Side-chain swaps in a nanobody against a GNAT-family N-acetylglutamate synthase

The target, a gammaproteobacterial N-acetylglutamate synthase, has the sequence: MNAPRPARMADASEIARLAGELGYPVDAATMVARLEALAADPRQCVCVIDREGALGGWIAVARRLSLEGGERVEITGLVVDSTVRRGGVGRSLAAAAEAWAREQGVGLVLVRSNVQRRASHPFYEGLGYVRNKSQHVYTRHLG

The starting nanobody has the sequence: QVQLQESGGGLVQAGGSLRLSCAASGNTFRLASLGWYRQAPGKEREFVAAIYGGRIEFYADSVKGRFTISRDNAKNTVYLQMNSLKPEDTAVYYCASIFLRYWGQGTQVTVSS

Computed backbone of the complex, before any changes:
């Protein structure tokens, strides 16, 4: 298994393919635009793992600041190719995210895991994450 | 600014060993994730080994069991211990910061058959 590395523009179509496996279909051109925006923001990082000419997975993290909680790093997405699960790709990506957080000077990493995706709870608990709370997400489209 | 300087390269016979060093200088407060890469003539630069957060080690399959990466925090130095060297390990070896993308100038390793 290869080491995690920062994403490049050339990774866009593979990142998009994997986003579709997570349930978020997106075309490659849209992903290029997203990667350009993320690369320009020093408070964000996307890491990938290469596998046999493709990607085995990716992780996205952002440094967040809140008035009441201060700084933390949030895992905003973690995707592992379904064909290479149980090979340590997810663990390796999480390790890269935590290393990046330490380099940001931030000692707290959090993730908001979909309660319907039950497999992710044992995964994060196995990495030493502690379940904190459950929250509802409310949205409103502004027209 | 961060500067990375490799040392320890040279000529060695197949089966021999070398230890490469990567000394970091400048603002190294946040420099916890470093890697080694290599480039042979006419080939693309390839990953060799990395240490994330000073703790988690990764190795290319071609070097597993033969190479070991380690970090000395007191000296701000990352090492690559290379054992059982083969002619195909001949390359310029580069040290790099993983998240900040700083690169050293490289050190030549030549393994004679």

The site combines the target's N-terminal loop, M1 to P6, with a helical face running from S92 to Q104 and the nearby C45 and C47. At the start, the binder's CDR1 hydrogen-bonds around target E103, CDR2 lies across the loop and helix, and F99 of CDR3 rests against target A99 and W100. Numbering is sequential along each chain and follows no antibody scheme. All structures and binding outcomes here are computed, with nothing measured.

Under binder swaps A32->K in CDR1 and Y52->V in CDR2, the interface is predicted to become weaker. A32 originally touches target E103 and bonds to it through its backbone, while Y52 covers target P4, A96 and A99 and hydrogen-bonds to the P4 backbone. The variant has no reliable pose. Valine may be too short to span that patch, but the lysine could also be responsible.

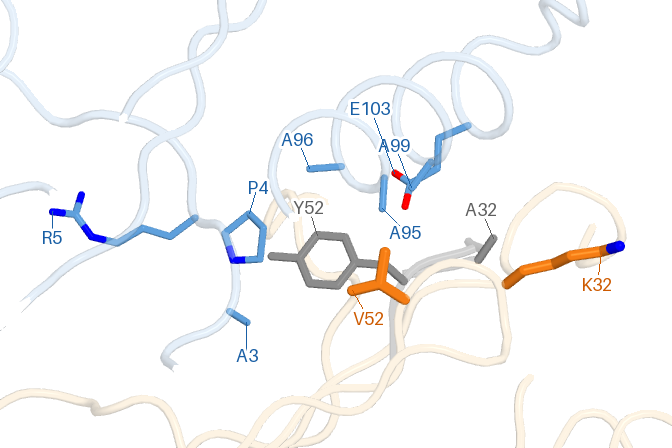
Y52->V and A32->K near target P4, A96, A99 and E103, with old side chains gray, new ones orange and target residues blue. In every panel, a dashed line is a polar contact in that particular model; the description keeps to bonds found in a majority of the models.

The sequence containing R30->S in CDR1 and Y52->H is predicted to bind much more loosely. Binder R30 reaches the backbone of target E103 and Q104 in the starting design, a long stretch for serine, and histidine offers the nonpolar patch a smaller, more polar ring than tyrosine. No dependable pose emerges to separate these effects.

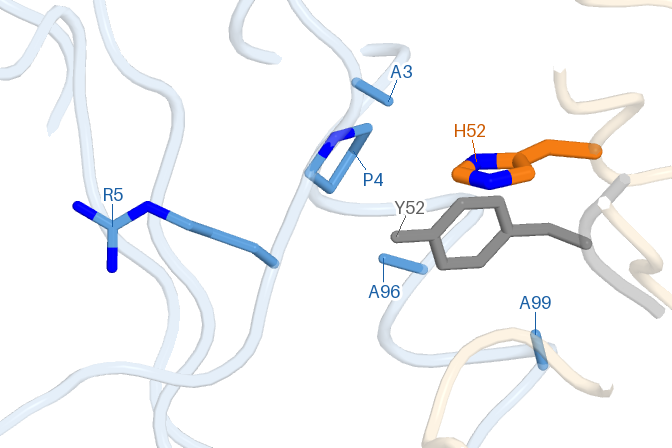
Y52->H beside target P4, A96 and A99.

The model estimates that F58->L in CDR2 with F99->M in CDR3 greatly diminishes binding. Binder F58 sits against target A3, P4 and S92, and binder F99 against target C45, A99, W100 and E103. Both replacements stay hydrophobic but give up a flat ring, and the model cannot place the variant with confidence.

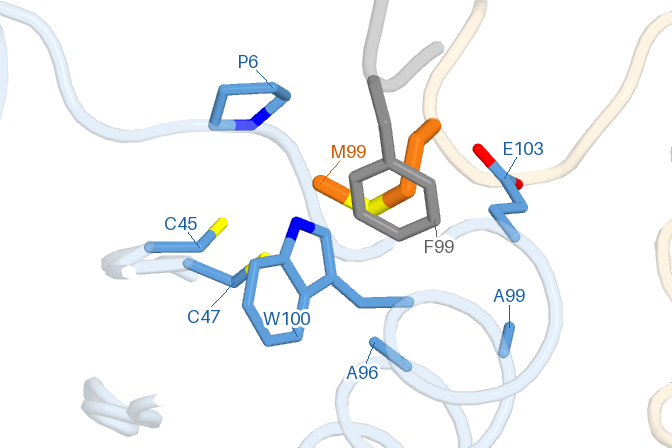
F99->M among target C45, C47, A99 and W100.

According to the structural model, F29->Y with A32->Y, both in CDR1, increases binding. Binder position 29 has no consistent target contact with either ring. Y32 keeps the backbone bond to target E103 and extends its packing to R102, while binder R30 picks up target G105. A ring lying against the long side chains of R102 and E103 is the likelier source of the gain, though the swaps come together. Both carry forward into the running best.

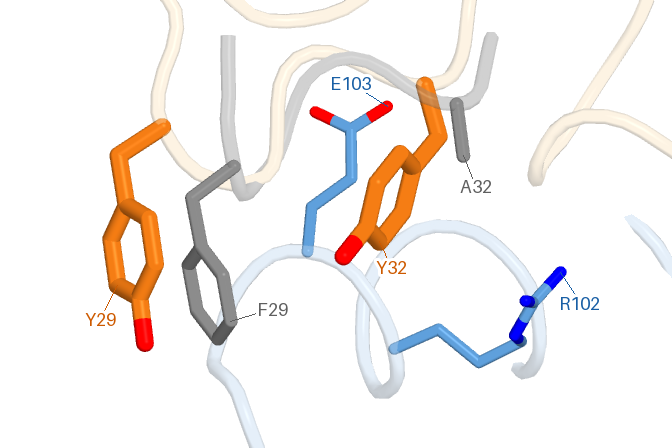
A32->Y and F29->Y, with target R102 and E103.

Predicted affinity following F58->L alone, with the running best as reference, decreases sharply. The ring that covered target A3, P4 and S92 is gone, and no trustworthy pose remains. This isolates binder position 58 and suggests that hydrophobicity is not enough there: a broad aromatic face probably suits the proline and its small neighbours better than a branched chain.

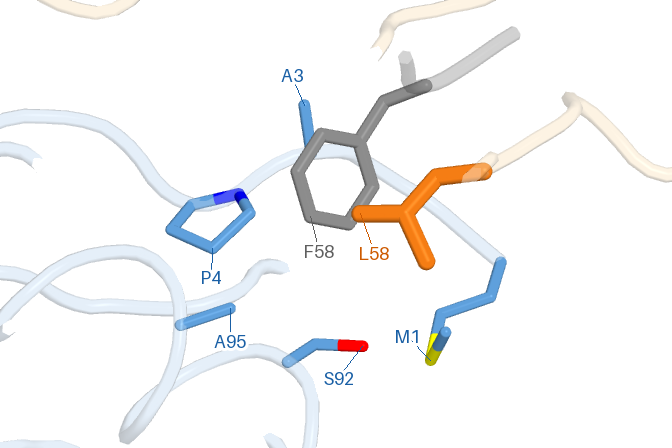
F58->L beside target A3, P4 and S92.

Under F58->L together with R101->F in CDR3, the modelled interface becomes far weaker. Binder R101 has no stable target contact in the running best, and the variant again lacks a credible pose. Losing F58 is enough to account for this, so all that can be said of the added phenylalanine is that it provides no rescue.

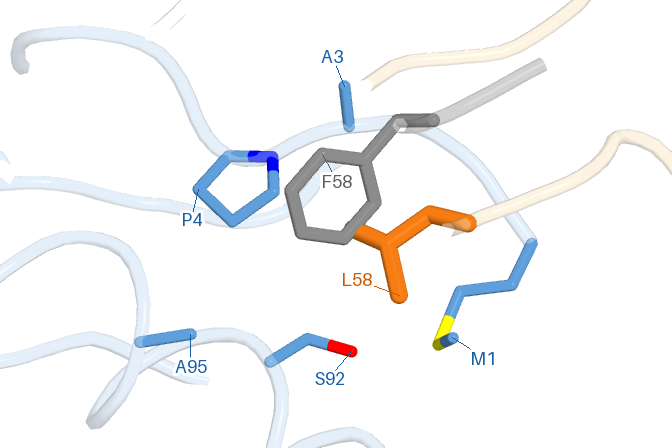
F58->L with target M1, A3, P4 and S92.

The sequence containing R30->E is expected to bind with about unchanged tightness. Binder R30 packs against target E103 and G105, whereas E30 lies against R102 and E103 in a shifted pose. Binder Y29 now meets target R102 and V106, hydrogen-bonding to the V106 backbone, but binder Y32 and S33 lose their backbone bonds to E103. The charge reversal seems to trade one set of contacts for another, and the running best stays.

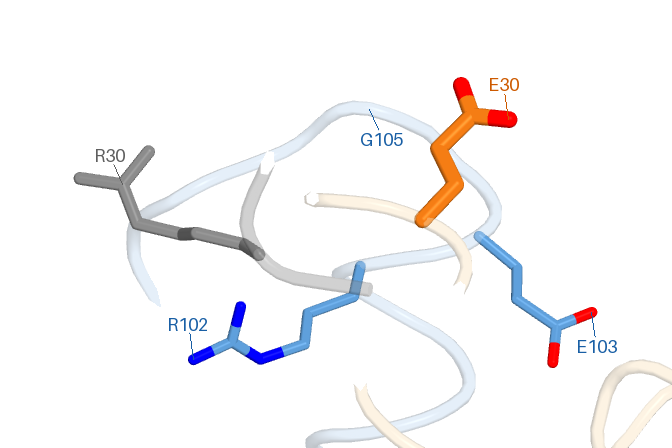
R30->E near target R102, E103 and G105, with the old binder laid onto the new pose.

The model estimates that R30->S with F99->Y leaves binding essentially where it was. Binder S30 hydrogen-bonds to the backbone of target R102. Binder Y99 keeps the phenylalanine's contacts, adds target C47, and forms hydrogen bonds to the A96 backbone and, through its own backbone, to E103. The pose shifts here too, with the same gains at binder Y29 and losses at Y32 and S33, which may offset the new bonds. Neither swap is kept.

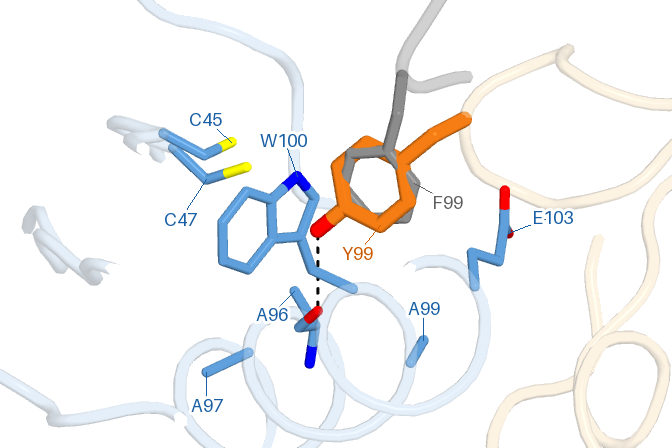
F99->Y among target C47, A96, W100 and E103.

According to the structural model, Y52->W with G53->K in CDR2 decreases binding. Binder W52 touches target P4, A95 and A96 but loses A99 and the hydrogen bond to P4. G53 only grazes target A99 and R102, and K53 finds no lasting partner. New contacts from binder F47, F58 and Y59 to target M1 and N2 do not compensate. The larger ring may fit poorly, or the lysine may be unwelcome near the positive target R102.

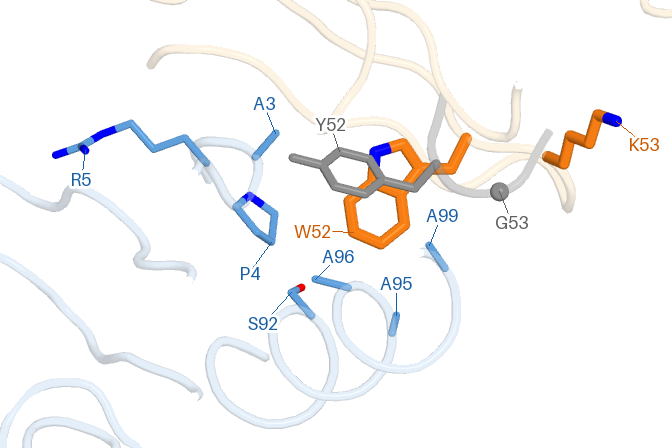
Y52->W and G53->K, with target P4, A95, A96 and A99.

Predicted affinity following Y52->F, relative to the running best, increases. Removing the hydroxyl costs the hydrogen bond to target P4, yet the ring retains P4, A96 and A99 and adds A95. Binder Y32 gains target A99, and binder F47 and F58 gain N2, while the contacts of binder R30 with G105 and binder F99 with C45 lapse. This patch of proline and alanines apparently prefers a wholly nonpolar ring. F52 joins the running best.

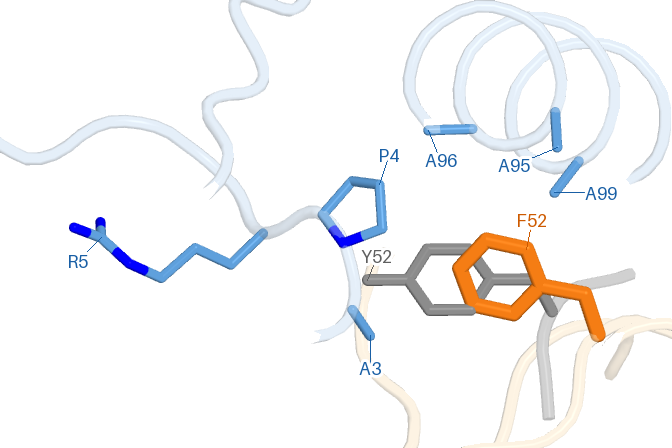
Y52->F against target P4, A95, A96 and A99.

Under S33->A in CDR1 and L100->R in CDR3, the interface is predicted to weaken. Binder S33 bonds to target E103 through both backbone and side chain, whereas A33 here only brushes it. Binder L100 packs against E103, but R100 makes no persistent contact despite its complementary charge. Binder Y32 also lets go of E103, as Y29 and R30 pick up target R102. The hold on the glutamate appears to loosen broadly, and the variant is dropped.

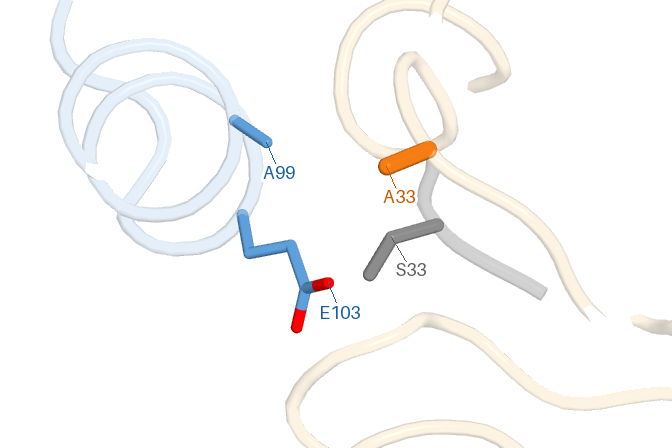
S33->A beside target A99 and E103.

The sequence containing Y29->F and S33->A is predicted to bind more tightly. Binder position 29 returns to its original residue, still without a regular target contact. A33 gives up the serine's side-chain bond to target E103 but this time keeps the backbone bond, and binder F99 trades E103 for target P4 and R5. The serine hydroxyl is evidently dispensable here, which casts suspicion on L100->R in the previous variant. Neither swap can claim the gain alone, and both enter the running best.

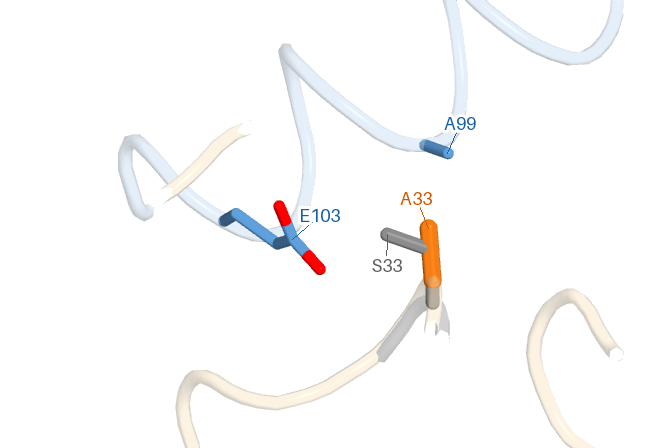
S33->A with target A99 and E103.

The model estimates that Y32->G severely diminishes binding. Binder Y32 covers target A99, R102 and E103 and bonds to E103 through its backbone, while glycine makes only glancing contact with A99 and R102. Binder A33 loses its E103 bond as well, and binder F47 and Y59 lose contacts with the target's N-terminus, with a few gains at binder I56 and F99. Glycine probably both removes packing surface and loosens the backbone that holds E103.

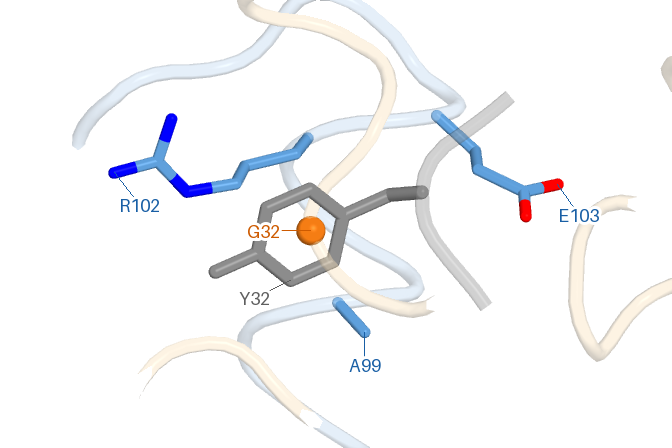
Y32->G near target A99, R102 and E103.

According to the structural model, F52->I with F99->M decreases binding greatly. Of target A3, P4, A95, A96 and A99, all covered by binder F52, isoleucine keeps only A95. Binder M99 retains target P6, C47 and W100 and adds C45, but loses P4, R5, A96 and A99. The pose shifts, and the backbone bonds from binder Y32 and A33 to E103 break. The two rings seem to seat the binder, though their separate shares are unknown.

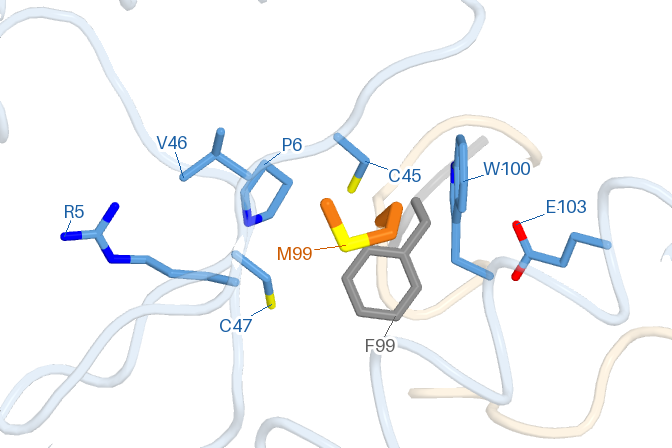
F99->M among target P6, C45, C47 and W100.

Predicted affinity following R30->H, against the running best, decreases. Binder R30 hydrogen-bonds to the backbone of target E103, while H30 merely rests against that residue. Binder Y32 stops packing against E103, and binder F52 and F99 lose target P4, with F99 turning to C45 and E103. Since glutamate is tolerated at position 30 in an earlier background, the cost more plausibly reflects this disturbed packing than a need for positive charge.

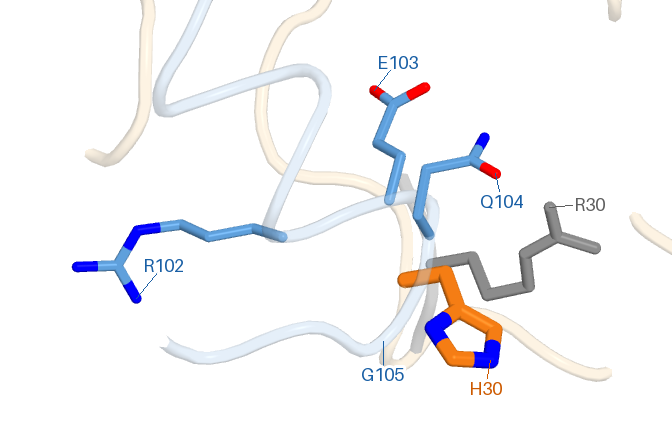
R30->H beside target R102, E103 and Q104.

The overall best design carries A32->Y, S33->A and Y52->F. It has a confidently modelled interface and is predicted to bind far better than the start. Its sequence is: QVQLQESGGGLVQAGGSLRLSCAASGNTFRLYALGWYRQAPGKEREFVAAIFGGRIEFYADSVKGRFTISRDNAKNTVYLQMNSLKPEDTAVYYCASIFLRYWGQGTQVTVSS

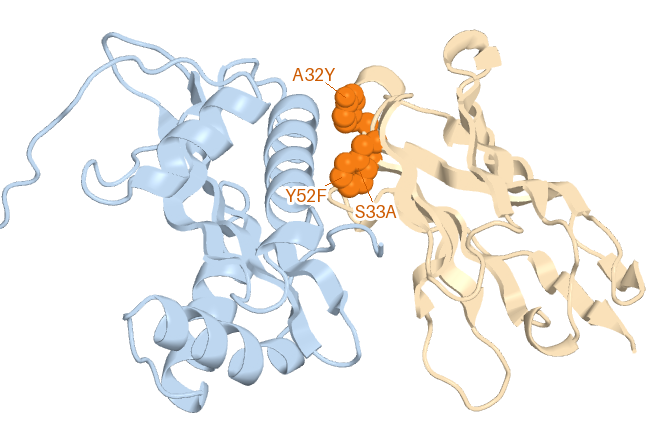
The whole final complex, with the target pale blue, the binder pale orange and side chains that differ from the start as orange spheres.

For this target, the predictions favor aromatic rings over the small, mostly nonpolar residues where the N-terminal loop meets the helix. Binder position 52 does best as phenylalanine across target P4, A95, A96 and A99, and position 58 needs its ring against A3, P4 and S92. Position 99 suits phenylalanine beside target P6, C47 and W100, with tyrosine tolerated in one pairing. At the helix end, they favor tyrosine at binder 32 over target R102 and E103, with the backbones of 32 and 33 bonded to E103. Alanine suffices at 33, leucine at 100 supplies packing against E103, and arginine is a reasonable choice at 30, though its charge appears optional.

The predictions most clearly disfavor leucine at binder 58, glycine at 32 and histidine at 30, each tested alone. Valine, isoleucine, histidine or tryptophan at 52, methionine at 99, and new positive charges at 32, 53 or 100 appear only in paired swaps predicted to weaken binding, so they warrant caution without individual blame.